The target is a fungal 2-iminobutanoate/2-iminopropanoate deaminase from the sordariomyceta. Its site combines a loop-rich stretch near the N terminus with one face of a helix and the loop that follows it.

Target sequence: MATPVFSKEATVPIGPYSQGFKTIPSTPLVWVSGQIHAGISGNLIEGTIAEQTAACLKNLVAVLTAAGSSLEKVFKVTIFLADMSYFAEMNTEYAKWFVWERNMPVRSCVAVKQLPKGARVETEAVAQG

Starting binder, an 84-residue miniprotein: GNYLRMEEVEKPAGKSFKEAADDIAKEYAKELAKLGIRLKGQILDEPNMKAWKFENDDYLVVLIIFLLKSGKLAVFVNVYELEN

Computed backbone of the complex, before any changes:
């Protein structure tokens, strides 16, 4: 089970994430590929950044479930955005999925030149099995 | 462990984002001071995002306020337990 790590000598988080996690030995890991906001058909979900973030996270949960894991067991998330101006709206939706009663995963969020299929949001994660 | 709380609120009419965010931060400073958690400073001051840190020996609290495209404010309160 990963435990959160905090240092006052590092930059204070500016979003819904932890600075670090320390895993225990022999904990199985589930590595989930980046999920864009595409439905089962493979077509992108249209809508707001919040709706597209939710679609990414829904896909992430589906893969975690197939692996016998859950969102609660995620300890690391990477968010890719087509534009950093999406950061605030992405965070408001993201936070609804990572509620205050559990530790927030560590996270990186970066803007990229392009995402697959012209997506605006992509999420990837690592979880405990 | 670490904790997160998020709330969306209406921005008061007639206030800029920064004025509304500063007012919210002042109210949080009052409430946190009752718990012995003191304002340590503003850590971000951007056109659509402001943040402050509050601290005592046991906790660091980060207040983050975003201006959303809807005109609402998203208010995040992140609580980090400090190790001593």
């Amino acid at each position: 089970m990963a435990t959160p790590v905090f240092s006052k000598e590092a930059t204070v988080p500016i979003g819904p994430y932890s600075q670090g996690f320390k895993t225990i030995p022999s904990t199985p890991l589930v590595w989930v590929s980046g999920q864009i906001h595409a439905g089962i058909s493979g077509n992108l979900i249209e809508g707001t950044i919040a709706e597209q973030t939710a679609a990414c996270l829904k896909n992430l949960v589906a893969v975690l479930t197939a692996a016998g894991s859950s969102l609660e067991k995620v300890f690391k998330v990477t968010i890719f955005l087509a534009d950093m101006s999406y950061f605030a709206e992405m965070n408001t939706e993201y936070a609804k999925w990572f509620v205050w009663e559990r530790n927030m995963p560590v996270r990186s969020c970066v803007a990229v030149k392009q995402l697959p299929k012209g997506a605006r949001v992509e999420t990837e994660a690592v979880a405990q099995g | 462990g670490n904790y997160l709380r998020m709330e969306e609120v209406e921005k008061p009419a007639g206030k800029s984002f920064k004025e509304a965010a500063d007012d919210i931060a002042k109210e949080y400073a009052k409430e946190l001071a009752k718990l012995g958690i003191r304002l340590k400073g503003q850590i971000l001051d951007e056109p659509n995002m402001k943040a402050w840190k509050f601290e005592n020996d046991d906790y660091l609290v980060v207040l983050i306020i975003f201006l959303l495209k809807s005109g609402k404010l998203a208010v995040f309160v992140n609580v980090y337990e400090l190790e001593n």

On the target, the loop region presents F6, K8 and V12 through S18, and the helix presents F87, A88, E89, N91, T92, A95 and K96, with W100 beyond. The binder meets them mainly with its five strands. All structures and binding effects here come from computation, and none has been measured in a laboratory. Each step makes its changes on the template, the best design so far. Changes are always in the binder, and target residues are marked as such.

Step 1. Where G1->M, L4->V, F76->S and Y80->T are made, predicted affinity drops sharply, and the binder cannot be placed reliably. In the template, F76 on strand 5 rests against target P16 and the helix, while Y80 lies on target F6, P13 and M104. Losing both rings plausibly removes much of the hydrophobic surface, though the changes cannot be separated.

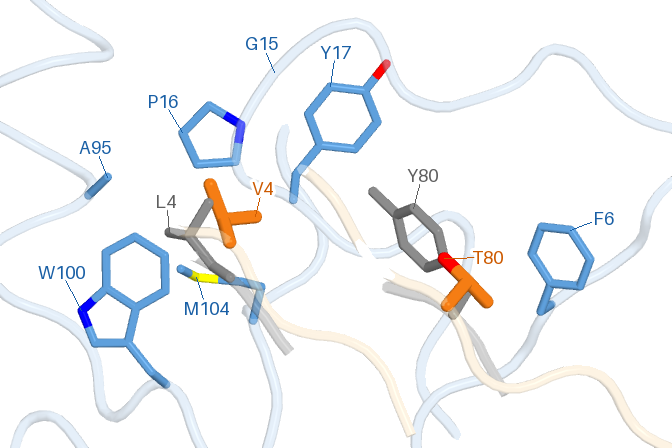
L4->V and Y80->T near target F6, P16, Y17 and W100, with old side chains gray, new ones orange and target residues blue. In every panel, a dashed line is a polar contact in that particular model; a bond that most other predictions lack is treated as absent in the text.

Step 2. With L44->I and F66->L in place, modelled binding is weaker than for the template. I44 on strand 2 picks up target I14. On strand 4, however, L66 keeps only target A88, where the phenylalanine also reached F87, and binder L4 loses target W100. The lost ring-to-ring packing may outweigh the gain.

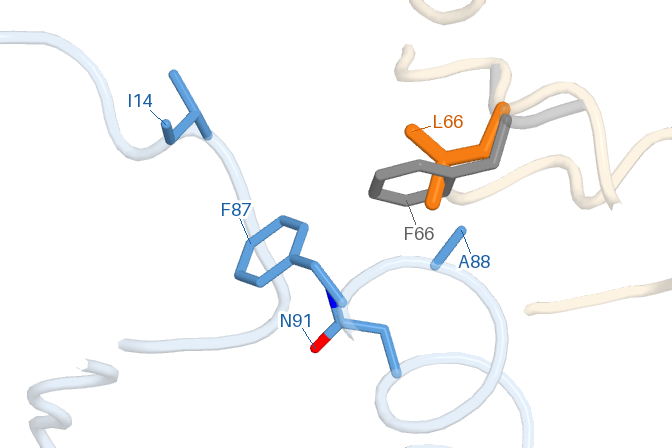
F66->L beside target F87, A88 and N91.

Step 3. Y3->K and L60->V together push predicted binding upward. Position 3 on strand 1 gives up target W100 and just grazes M104. V60 on strand 4 keeps target F6 but lets go of V12, as does binder I43. Valine suits a strand, but the contacts themselves do not explain the gain. Both changes enter the template.

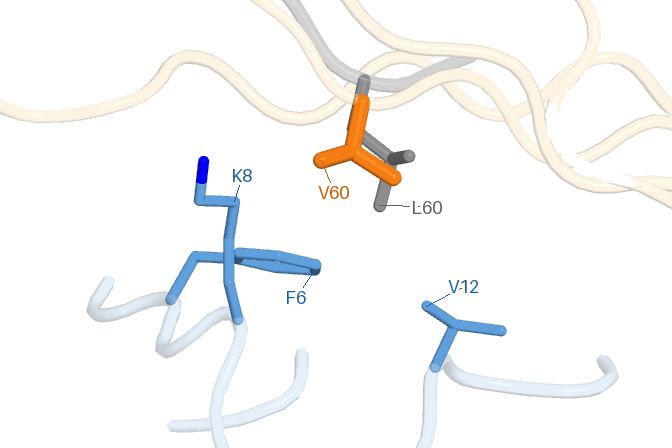
L60->V beside target F6, K8 and V12.

Step 4. The computed grip of the E55->Y, A74->S variant tightens. Y55 on strand 3 makes no lasting contact, replacing a glutamate that by now only brushes target K8. S74 on strand 5 packs against target T92 and hydrogen-bonds to it, where alanine hardly reached. Binder F76 leaves that threonine, while binder E8 settles against it and forms a salt bridge to target K96. These polar pairings are a likely source of the gain, and both changes are carried forward.

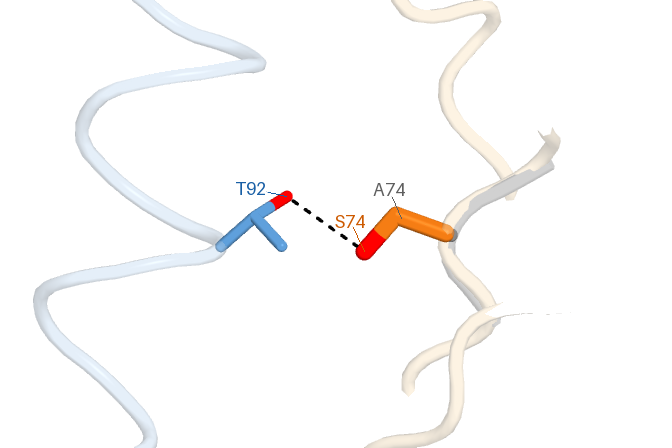
A74->S next to target T92.

Step 5. Incorporating N2->Q, E8->Y, F66->H and Y80->M is expected to reduce affinity greatly, and no dependable pose emerges. The changes disturb N2's hydrogen bond to target S18, E8's salt bridge, F66's packing on the helix and Y80's bond to the backbone of target Y17. Any of these could matter.

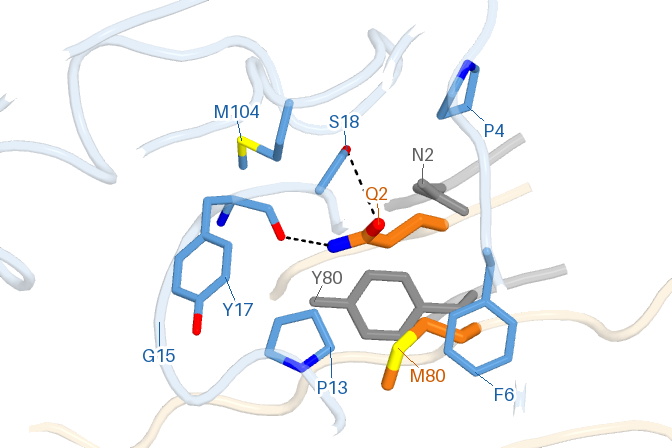
N2->Q and Y80->M near target P4, F6, Y17 and S18.

Step 6. With L4->K and V62->D introduced, predicted affinity falls steeply, again without a trustworthy pose. L4 on strand 1 sits against target P16, A95 and M104, and V62 on strand 4 against target V12. Both changes bring charge to nonpolar surface, where shedding water would probably be costly.

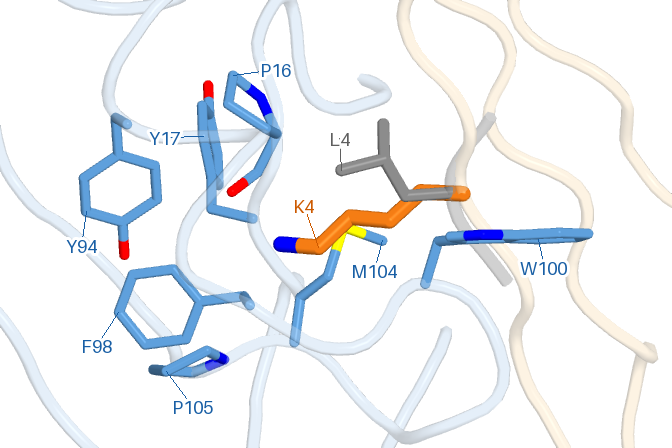
L4->K, laid onto the earlier design's pose, among target P16, Y17, W100 and M104.

Step 7. Where L4->G and Y80->F are made, predicted affinity is roughly preserved. G4 gives up the leucine's packing, and binder F76 gains target W100. F80 still covers target F6 and P13 but cannot hydrogen-bond to Y17. This suggests that the leucine is dispensable and that the ring at 80 matters more than its hydroxyl, although the changes could be offsetting each other. The template stays.

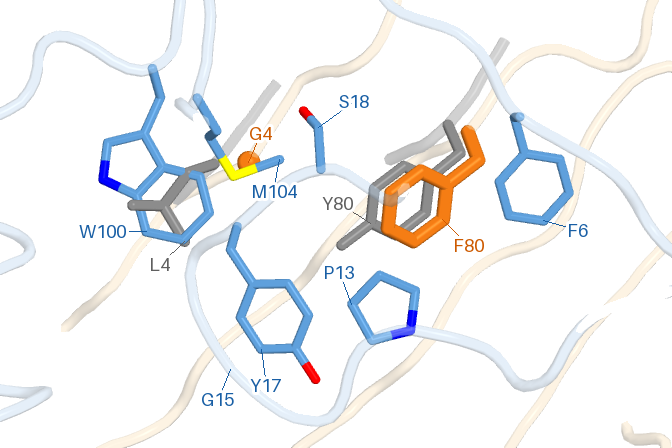
Y80->F and L4->G near target F6, P13, Y17 and W100.

Step 8. With L4->M, M49->F, F66->Q and L82->S in place, modelled binding is far weaker than for the template. M4 keeps the leucine's partners. F49 on strand 3 holds target F87 but loses I14, Q66 keeps only target A88, and S82 in a loop largely abandons target F6 and K8. Binder L68 and K69 also lose target E89. Thinner packing at both ends of the site is the likely cause.

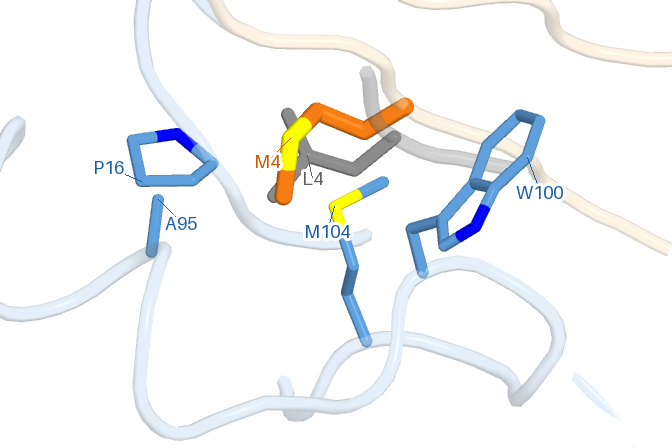
L4->M among target P16, A95, W100 and M104.

Step 9. L4->A and I64->V push computed binding downward. A4 retains only target M104, with which binder N2 gains a backbone hydrogen bond. V64 on strand 4 keeps target I14 but no longer reaches G15. Since glycine was tolerated at 4, suspicion leans toward the shorter side chain at 64.

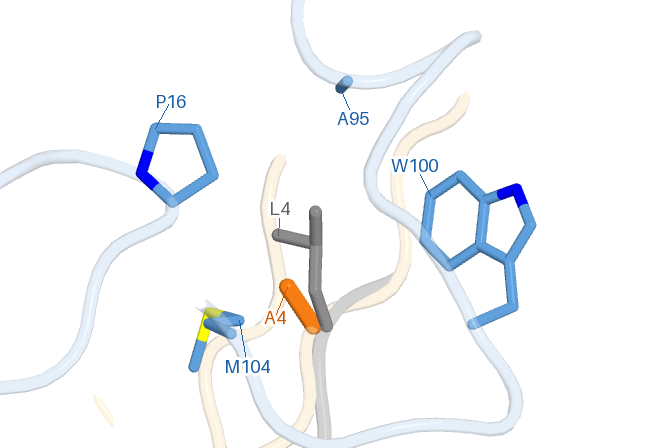
L4->A facing target P16, A95 and M104.

Step 10. The predicted grip of the K69->S, E83->P variant neither tightens nor loosens appreciably. Both positions are in loops. S69 still hydrogen-bonds to target E89, though without the lysine's packing, and P83 merely brushes target F6. Binder L44 gains target I14 while L4 loses target A95. These edges seem forgiving, and the template is unchanged.

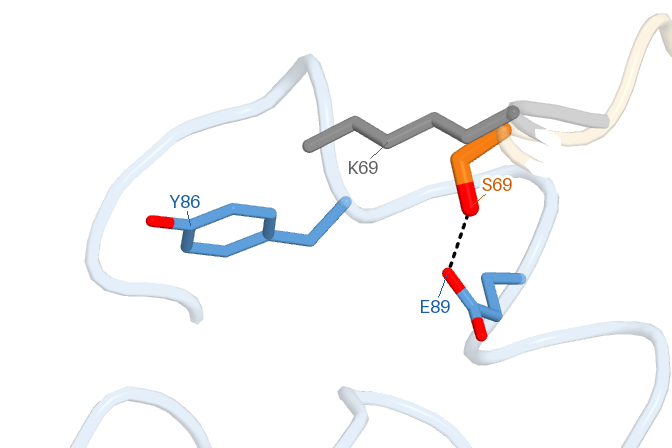
K69->S near target Y86 and E89.

Step 11. Incorporating E8->S and Y80->D is predicted to cut affinity heavily. S8 loses the salt bridge to target K96 and most of its contact with T92. D80 still touches target F6 but loses P13 and the Y17 hydrogen bond, and binder N2 loses its bonds too. A small carboxylate is probably a poor stand-in for a ring on this nonpolar patch.

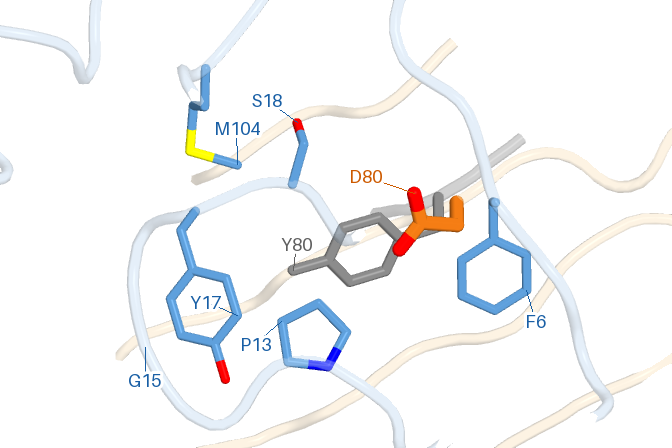
Y80->D near target F6, P13 and Y17.

Step 12. With M6->L, M49->L, V60->W and F76->T introduced, computed affinity falls a long way. L6 keeps the methionine's contacts with target T92, A95 and K96, and W60 extends from target F6 to K8 and V12. But L49 lets go of target I14 and F87, and T76 loses target P16 and N91, only skimming A95. Added bulk at 60 apparently cannot make up for those gaps.

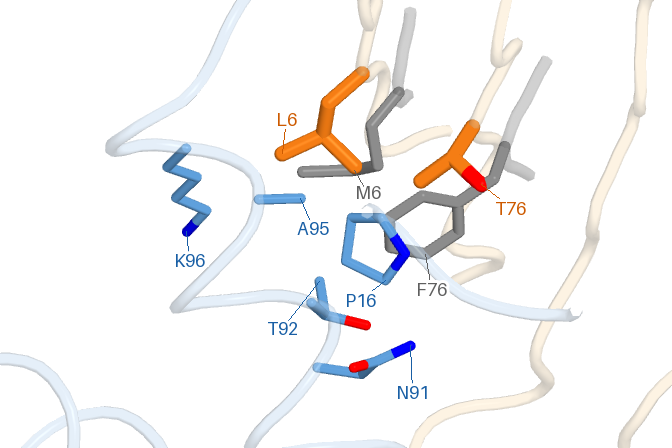
M6->L and F76->T against target P16, N91, T92, A95 and K96.

Step 13. Where M6->K and L68->F are made, predicted affinity plunges and the pose becomes uncertain. In the template both residues lie on the target helix, M6 over T92, A95 and K96, and L68 over A88, E89 and T92. A lysine might be repelled by target K96, and a phenylalanine might crowd the helix, but neither idea can be checked without a reliable structure.

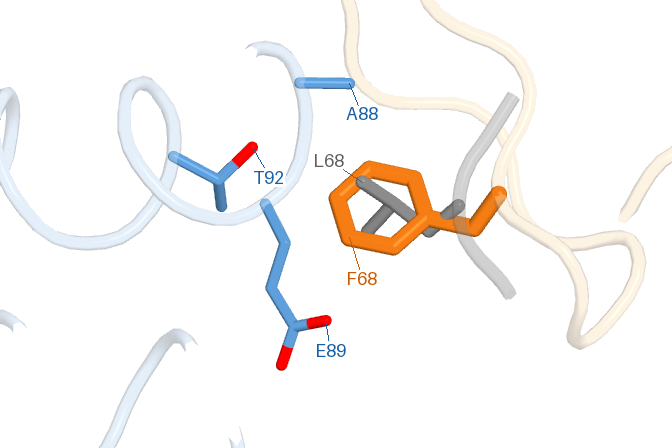
L68->F beside target A88, E89 and T92.

Step 14. With R5->Q and L68->Q in place, modelled binding is much weaker than for the template. Position 5 only grazes target W100 before and after. Q68 on strand 4 loses nearly all of the leucine's packing, and binder M6 and E8 come away from target T92 as well. This points to L68 as a hydrophobic support for the wider contact with the helix.

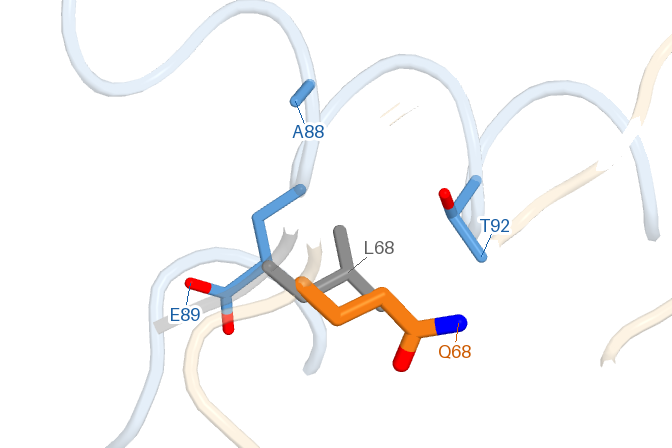
L68->Q facing target A88, E89 and T92.

Step 15. L4->Y and S74->D push predicted binding far downward. Y4 keeps target M104 but loses P16 and A95. D74 preserves the hydrogen bond to target T92, yet binder E8 loses both that threonine and its salt bridge, and N2 loses target S18. A bulky ring may displace strand 1, or the new charge may unsettle E8.

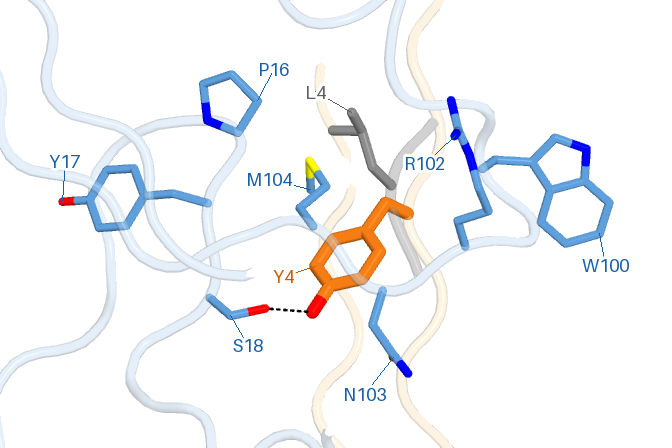
L4->Y near target P16, Y17, W100 and M104.

Step 16. The computed grip of the L67->M, Y80->E variant loosens greatly. Position 67 hardly meets target A88 in either form. E80, like aspartate earlier, keeps target F6 but loses P13 and Y17, and binder N2 and L4 shed contacts. With phenylalanine tolerated here, the missing ring and added charge are the likelier explanation.

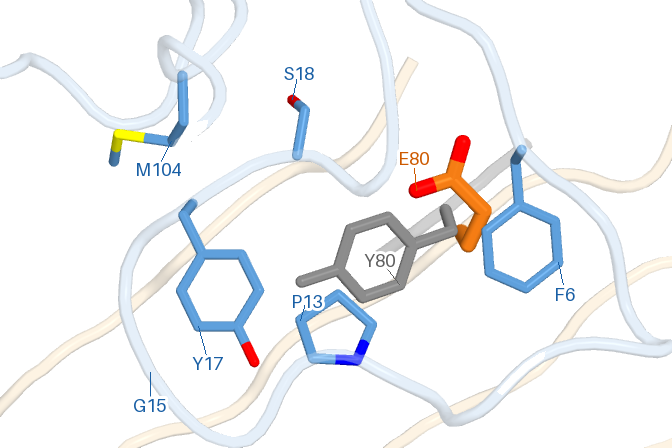
Y80->E near target F6, P13 and Y17.

Step 17. Incorporating M49->V and L68->V is expected to reduce affinity markedly. V49 no longer reaches target I14 or F87. V68 only skims target A88, E89 and T92, and neighboring K69 loses its hold on target E89. Both side chains remain hydrophobic, so length appears to count as well.

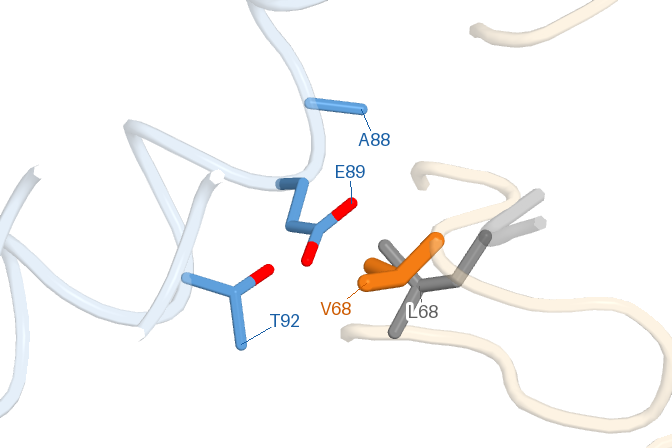
L68->V opposite target A88, E89 and T92.

Step 18. With L4->G, I43->V, K53->R and Y55->D introduced, predicted affinity rises. G4 again surrenders the leucine's packing, while binder N2 trades its hydrogen bonds for contact with target W100. V43 now packs against target V12, and L44 gains target I14. R53 keeps target V12, though its charge sits close to that of K8. D55 meets this lysine, which tyrosine did not, and binder N56 bonds to it through the backbone. A closer fit along the target loop may be responsible, but no single change can be credited. All four join the template.

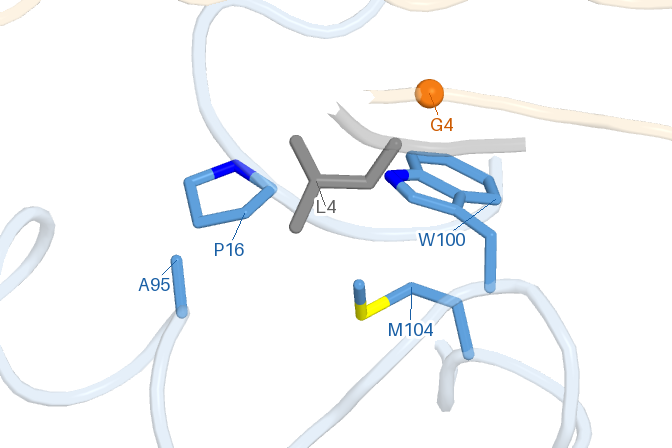
L4->G near target P16, A95, W100 and M104.

Step 19. Where G4->S and I64->L are made, predicted affinity slips. L64 keeps the isoleucine's partners, target I14 and G15. S4 and binder Y80 pick up target M104, and K3 gains target E101, but binder N2, N78 and Y80 all lose target W100. Losing the tryptophan may be the cost, although a less snug leucine could contribute. Neither change is kept.

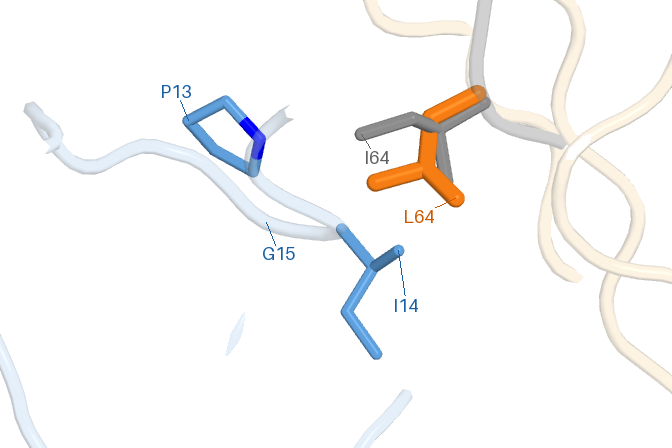
I64->L beside target P13, I14 and G15.

The best design is the one from step 18, predicted to bind far better than the start and with a confidently modelled interface. Its net changes are Y3->K, L4->G, I43->V, K53->R, E55->D, L60->V and A74->S.

Final sequence: GNKGRMEEVEKPAGKSFKEAADDIAKEYAKELAKLGIRLKGQVLDEPNMKAWRFDNDDYVVVLIIFLLKSGKLSVFVNVYELEN

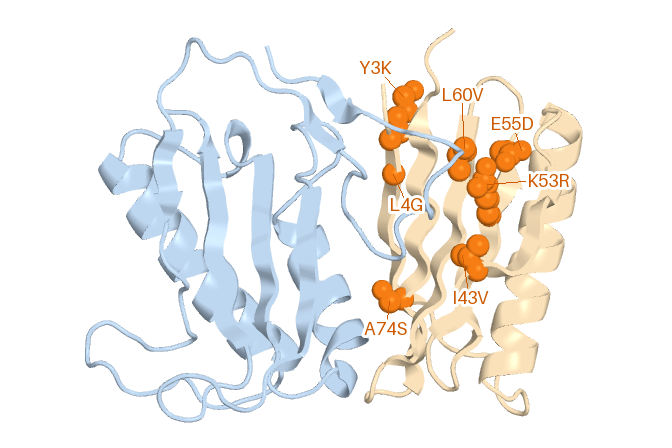
The whole final complex, with the target pale blue, the binder pale orange and the side chains that differ from the start as orange spheres.

The predictions favor a binder that lays a hydrophobic sheet across both the target's loop and its helix, though most positions were only tested alongside other changes. They favor aromatic rings at 80, over target F6 and P13, at 76, between target P16 and the helix, and at 66, against target F87. Leucine suits 68, over target A88 and T92, with methionine at 6 on the helix and at 49 by target F87. Along the target loop, the preferred design places valines at 43, 60 and 62, isoleucine at 64 and leucine at 82, covering target F6, V12 and I14. Position 4 can do without a side chain.

Around this core, the predictions favor polar partners: S74 for target T92, E8 for target K96, N78 for the backbone of target G15 and for W100, and D55 and N56 beside target K8. Loop positions 69 and 83 appear tolerant. They disfavor charge at 4, 6, 62, 74 or 80, a large ring at 4, the loss of any of the three core rings, and shorter, bulkier or polar replacements for L68.